The target was Bardet-Biedl syndrome 4 protein from Aculeata, possibly a single domain of it. The full protein belongs to the BBSome, a complex involved in transport within cilia.

Target sequence: MSCVSSCNLGIVFLTTGQPASAAIYLCAAVSAEPKNPTPYLLLGLALKRLDDLEGAERSLTKAHALAPQDPLILINYAVVLDTRGKQANATEILTALNDIMAVVDVDTQISQMAKKLSKKLQREKTEVNTNQELSAAESEERQLSADEV

The starting binder was a 125-residue nanobody: QVQLVESGGGSVQAGGSLRLSCVASGDIDSLYMVGWFRQAPGKEREGVAALFIRSRNTYYADSVKGRFTVSLDNAKNTVYLQMNSLKPEDTALYYCAAALTGEGSLTREEKMQYWGQGTQVTVSA

The site comprised the target's helical residues Thr95, Ala96 and Asn98 through Val103, with the loop residues Gln69 and Val104. Numbering runs sequentially along each chain rather than by an antibody scheme. All structures and binding outcomes here were computed, not measured.

Edited residues always belong to the binder, and each mutant was made from the baseline, the best design up to that point. The first baseline was the starting nanobody, which had no reliable placement on the target.

## Mutant 1

Tyr32Phe/Ser105Val was predicted to diminish binding. It removed hydroxyls from CDR1 and CDR3, making both positions more hydrophobic. Neither the mutant nor the baseline docked convincingly, so contacts could not explain the difference, and the edits were dropped.

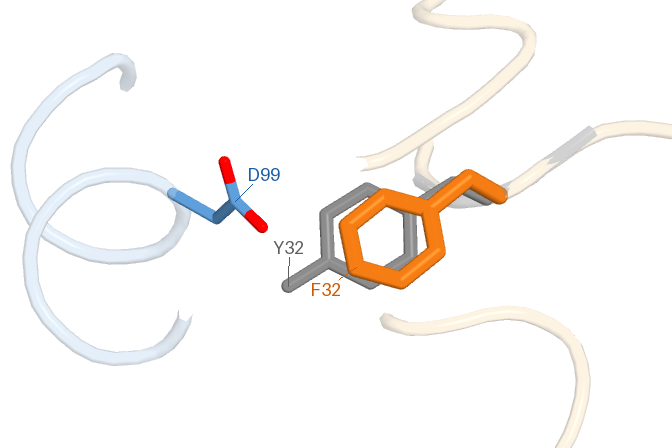
Tyr32Phe is shown near target Asp99, with the old side chain gray, the new one orange and target residues blue. Here and below, any dashes link polar atoms that lie close in one sampled model; only those that persist from model to model count as bonds in the text.

## Mutant 2

The calculation disfavored Tyr32Asp/Phe52Asp/Ser105Thr. Aromatic rings in CDR1 and CDR2 became short carboxylates, and CDR3 gained a methyl group. Acids may be a poor match for a largely nonpolar site containing Asp99, but there was no dependable pose to support that inference. The baseline stayed.

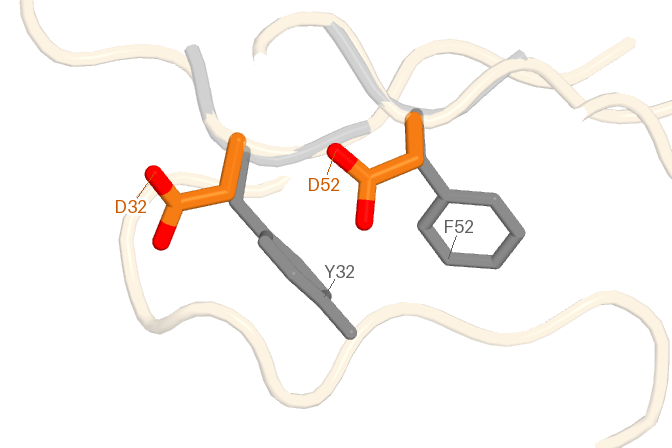
Tyr32Asp and Phe52Asp are shown, with no target residue close enough to draw.

## Mutant 3

Tyr32Thr/Met33Asn/Arg108Leu was computed to be unfavorable and was set aside. Neighboring CDR1 side chains became smaller and polar, while CDR3 lost a positive charge. The binder's position remained uncertain, leaving no structural explanation.

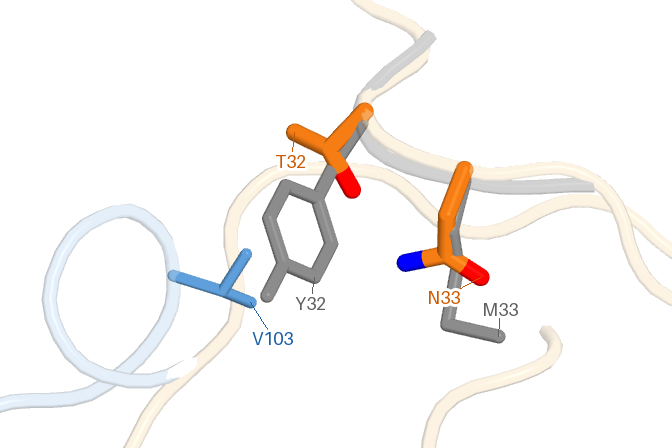
Tyr32Thr and Met33Asn appear with target Val103.

## Mutant 4

Tyr59Arg/Leu106Thr was disfavored by the calculation. It traded a CDR2 ring for a flexible cation and shortened a hydrophobic CDR3 side chain. With no settled interface on either side of the comparison, the cause was unclear. The starting design remained the baseline.

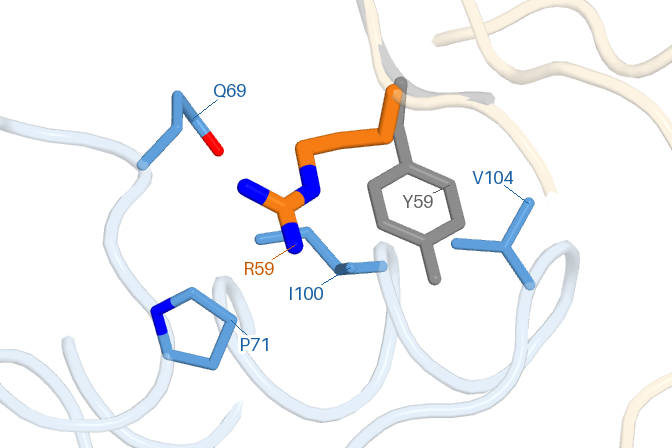
Tyr59Arg is drawn with target Gln69, Pro71, Ile100 and Val104.

## Mutant 5

Phe52Tyr/Arg108Lys was predicted to diminish binding and was not kept. Both edits were conservative, adding a hydroxyl in CDR2 and preserving the charge in CDR3. The model again offered no trustworthy contacts to interpret.

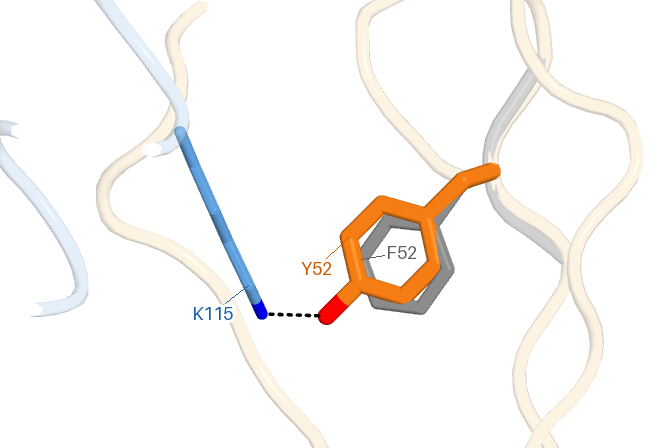
Phe52Tyr is shown with target Lys115.

## Mutant 6

Val34Ile/Thr58Gln/Arg108His was predicted to boost binding, and it became the baseline. A credible pose emerged, in which His108 of CDR3 hydrogen-bonded to target Asp105. Histidine's compact ring can donate such a bond with less flexibility than arginine. Ile34 in CDR1 and Gln58 in CDR2 made no consistent contact with the target, but they could have influenced loop shape, so the gain belonged to the set.

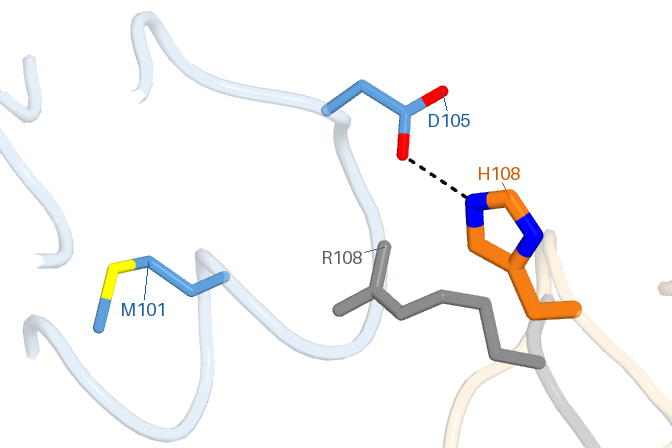
Arg108His appears beside target Met101 and Asp105.

## Mutant 7

Tyr32Ser/Gly104Thr/Leu106Phe was computed to be strongly unfavorable. In the baseline, the binder's Tyr32 hydrogen-bonded to both the side chain and backbone of target Asp99. In CDR3, Gly104 grazed target Ala102, while Leu106 made a backbone-to-backbone hydrogen bond with Ala102 and rested against target Val103.

The mutant had no reliable pose and was discarded. Serine may have been too short to reach Asp99, or the bulkier CDR3 residues may have crowded the helix.

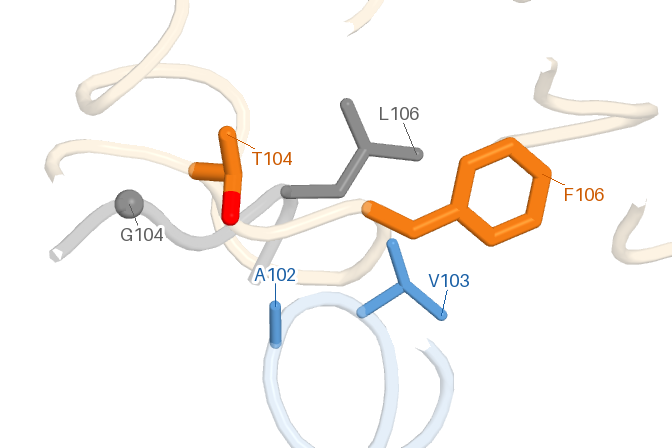
Leu106Phe and Gly104Thr are shown with target Ala102 and Val103.

## Mutant 8

The calculation heavily disfavored Met33Ile/Ser105Thr. The binder's Met33 had lightly touched target Ala102, and Ser105 had hydrogen-bonded to that residue's backbone. Both replacements branch close to the main chain, which might have altered the loops, but the docking became too uncertain to tell. Mutant 6 remained the baseline.

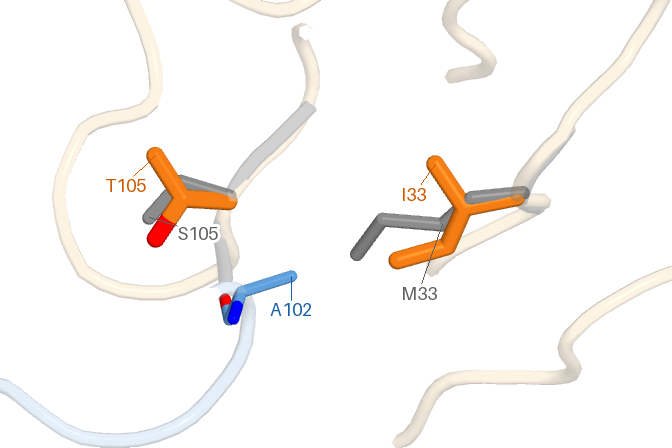
Ser105Thr and Met33Ile are drawn near target Ala102.

## Mutant 9

Phe52Trp/Ser105Ala was predicted to diminish binding sharply and was dropped. The binder's Phe52 had lain across target Asp99, Ala102 and Val103, and tryptophan may have been too large for that space. Alanine also lacked the hydroxyl with which Ser105 had bonded to the Ala102 backbone. No convincing pose survived, and the effects could not be separated.

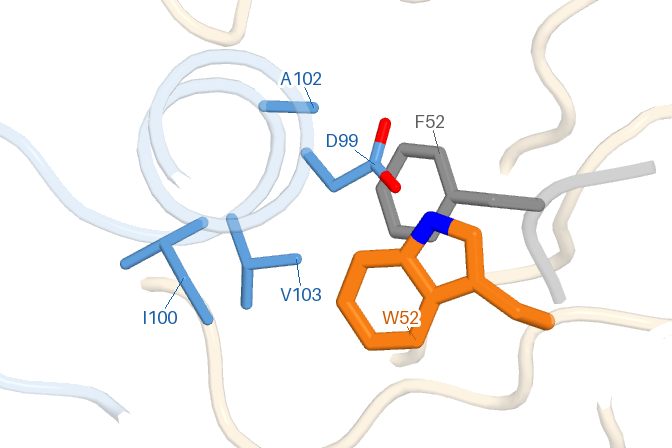
Phe52Trp is shown among target Asp99, Ile100, Ala102 and Val103.

## Mutant 10

Phe52Lys/Tyr59Glu was strongly disfavored by the calculation, leaving the baseline unchanged. Both CDR2 rings had pressed against target Val103, with Phe52 also covering Asp99 and Ala102. The mutant no longer docked reliably. Charged groups are costly to bury against valine, which probably outweighed any attraction between the new lysine and Asp99.

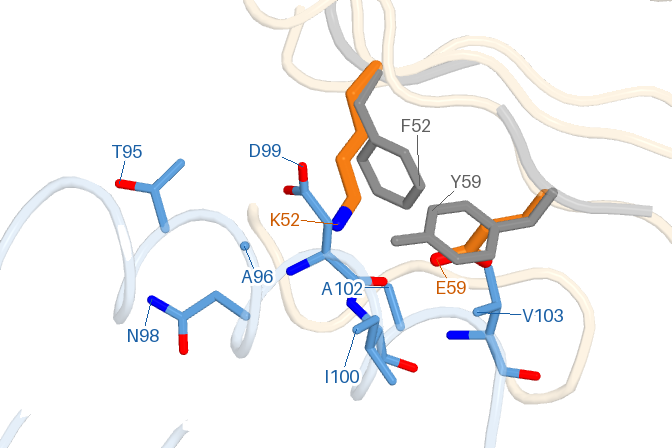
Phe52Lys and Tyr59Glu face target Thr95, Ala96, Asn98, Asp99, Ile100, Ala102 and Val103.

## Mutant 11

Ser105Ile/Gln113Asp, both in CDR3, was computed to be favorable and was carried forward as the baseline. The binder's residue 105 gave up its hydrogen bond to the target's Ala102 backbone and, as isoleucine, only brushed target Lys115. Residue 113 had no persistent target contact before or after.

The pose shifted. The binder's Tyr32 gained packing against target Asp99, Phe37 against Val103, and Tyr59 against Val104. Meanwhile, binder Phe52 left Ala102, and Leu106 lost its backbone bond to Ala102 and its contact with Val103. The gain may have come from this reseating of aromatic rings, though neither edit could be credited alone. The serine's hydrogen bond was evidently dispensable in this arrangement.

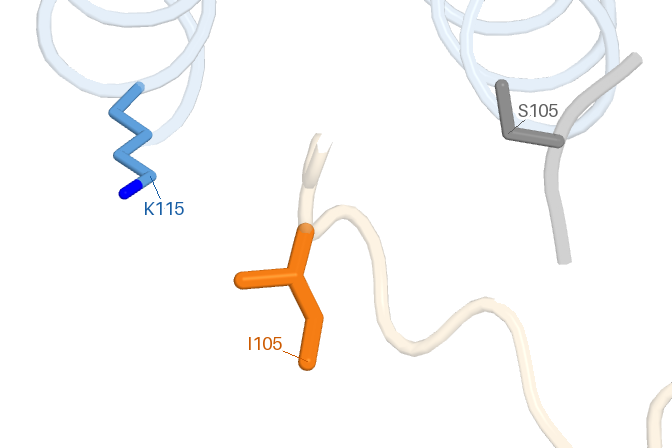
Ser105Ile is shown with target Lys115.

## Mutant 12

Tyr32Leu was predicted to diminish binding greatly and was not retained. The binder's tyrosine had hydrogen-bonded to target Asp99 while lying against Asp99 and Ala102. Leucine kept hydrophobic bulk but offered neither a flat ring nor a hydroxyl, and the pose became unreliable. As a lone edit, it showed that the modelled interface depended on this CDR1 position.

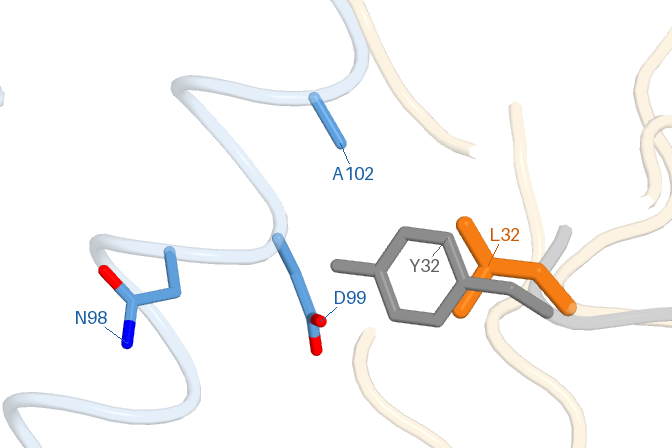
Tyr32Leu appears with target Asn98, Asp99 and Ala102.

## Mutant 13

Tyr32Phe/Ala50Gln/Ser55Thr was computed to be highly unfavorable. Phenylalanine preserved the ring at binder position 32 but could not donate the hydrogen bond to target Asp99. In CDR2, Ala50 had just reached target Val103, and Ser55 had also bonded to Asp99. Weaker bonding to the aspartate or crowding by glutamine could explain why no dependable pose remained. Mutant 11 stayed the baseline.

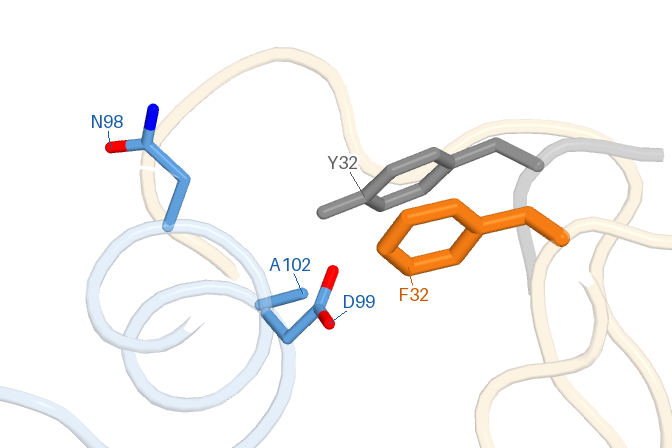
Tyr32Phe is drawn beside target Asn98, Asp99 and Ala102.

## Mutant 14

The calculation strongly disfavored Ala50Ser/Phe52Tyr/Leu106Arg, and it was discarded. The binder's Ala50 had skimmed target Val103, Phe52 had covered Asp99 and Val103, and Leu106 no longer made regular contact. The mutant could not be placed with confidence. Added hydroxyls may have suited the valine surface poorly, although an indirect effect of the arginine was also possible.

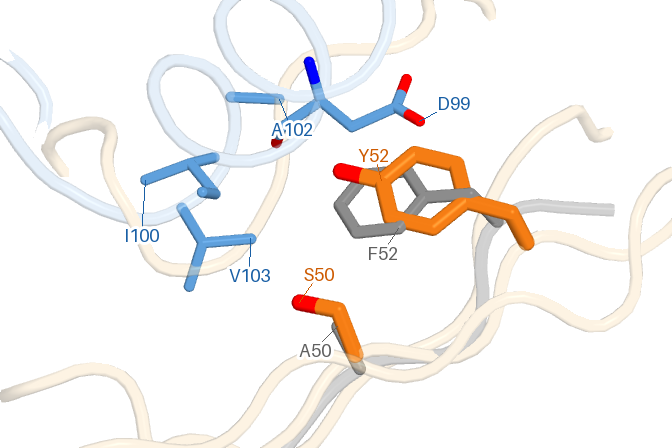
Phe52Tyr and Ala50Ser are shown with target Asp99, Ile100, Ala102 and Val103.

## Mutant 15

For Ser55Phe/Tyr59Gln/Lys111Arg, a large drop in binding was predicted. The binder's Ser55 had bonded to target Asp99, Tyr59 had spanned Gln69, Val103 and Val104, and Lys111 in CDR3 had leaned on Ala102. Removing a hydrogen-bond donor together with a broad ring plausibly undermined the pose, which became uncertain. The baseline held.

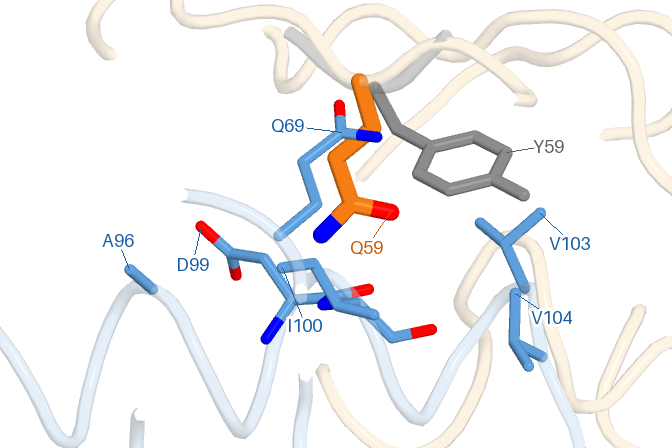
Tyr59Gln is surrounded by target Gln69, Ala96, Asp99, Ile100, Val103 and Val104.

## Mutant 16

Ser55Asp/Leu106Gln/Lys111Arg was heavily disfavored by the calculation and was dropped. The binder adopted a different pose, in which its residue 55 had lost the bond to target Asp99 and only grazed Gln69. Residue 106 still had no consistent contact. Arg111 kept the lysine's packing against target Ala102 and added a salt bridge to Asp99. Repulsion between Asp55 and Asp99 may have driven the rearrangement, and the salt bridge did not make up the loss.

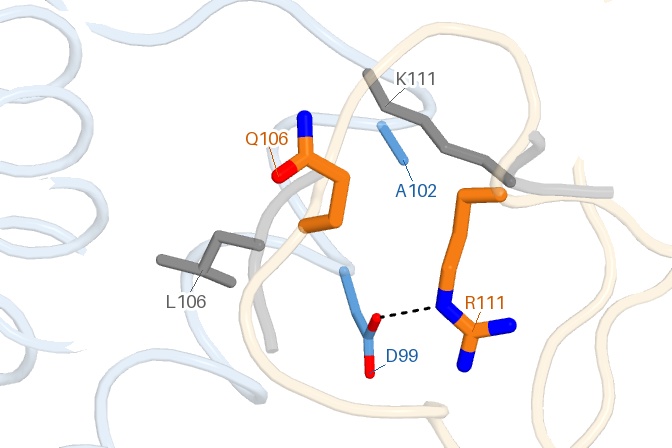
Lys111Arg and Leu106Gln appear with target Asp99 and Ala102.

## Mutant 17

Phe52Ile/Glu109Tyr was computed to be very unfavorable, so mutant 11 remained the baseline. The binder's Phe52 had rested on target Asp99 and Val103, whereas Glu109 in CDR3 had no lasting target contact. The mutant lacked a credible pose. Branched isoleucine may have been unable to reproduce the ring's flat contact, though the second edit could have contributed.

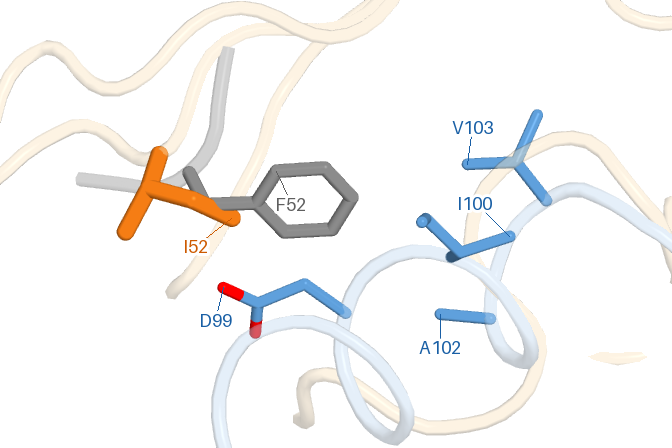
Phe52Ile is shown against target Asp99, Ile100, Ala102 and Val103.

## Mutant 18

His108Trp was predicted to boost binding and became the baseline. The binder's histidine had by then been packing against target Asp105, while tryptophan lay against Val103 instead. Its larger nonpolar face probably suited the valine.

Elsewhere, binder Met33 gained contact with target Val103 and Asn57 with Ala96, and Lys111 exchanged its packing against Ala102 for a hydrogen bond to that backbone. Binder Tyr32 stopped packing against Asp99 but kept its hydrogen bond, and Phe37 left Val103. This edit was made alone, so the net gain could be assigned to it.

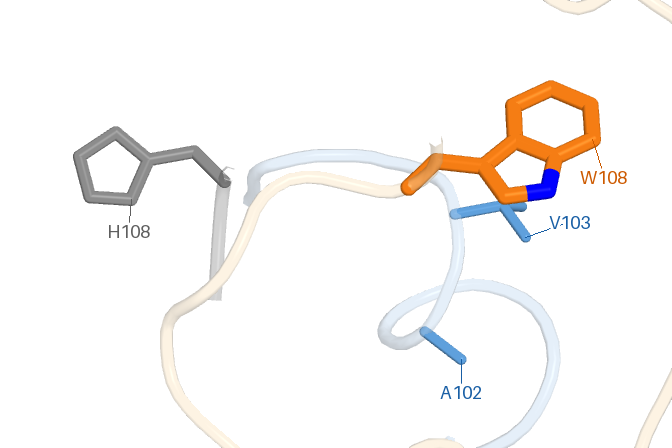
His108Trp is drawn with target Ala102 and Val103.

## The resulting design

Mutant 18 was the best design overall, with a confidently modelled interface and predicted binding far better than at the start. It differed from the starting nanobody by Val34Ile/Thr58Gln/Ser105Ile/Arg108Trp/Gln113Asp.

Final sequence: QVQLVESGGGSVQAGGSLRLSCVASGDIDSLYMIGWFRQAPGKEREGVAALFIRSRNQYYADSVKGRFTVSLDNAKNTVYLQMNSLKPEDTALYYCAAALTGEGILTWEEKMDYWGQGTQVTVSA

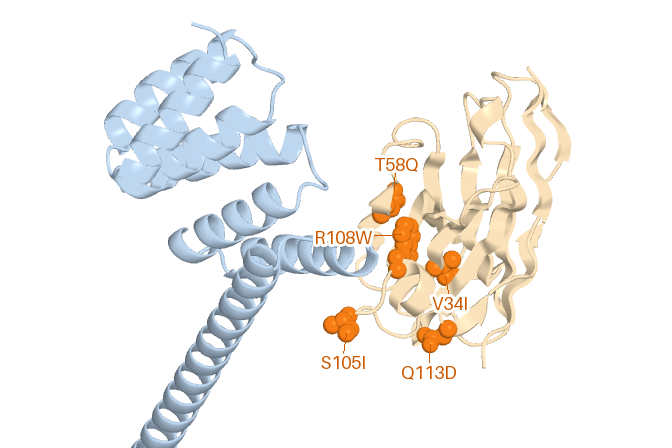
The final complex shows the target in pale blue and the binder in pale orange, with side chains that differ from the start as orange spheres.

## What the target wants

The predictions favored neutral hydrogen-bond donors around target Asp99, supplied by the binder's Tyr32, Ser55 and Asn57. Tyr32 also packed against target Ala102, and Asn57 against Ala96. Tyrosine at position 32 had the most direct support, since leucine alone was enough to unsettle the pose.

Around target Val103, the predictions favored hydrophobic, mostly aromatic cover from binder Met33, Phe52, Tyr59 and Trp108. Tyr59 extended that cover to target Gln69, Ile100 and Val104. At the edges, the backbone of framework Tyr60 hydrogen-bonded to target Gln69, and Lys111 bonded to the target's Ala102 backbone. The retained edits at 34, 58, 105 and 113 lay outside the main contacts, and their individual value was unresolved.

The calculations argued against replacing Tyr32, Phe52 or Tyr59, even with similar residues, against burying charge near Val103, and against an acid or a bulky ring at position 55. Apart from Tyr32Leu, those warnings rested on combined edits. Overall, the predictions favored a binder that surrounded Asp99 with donors and enclosed Val103 with nonpolar side chains.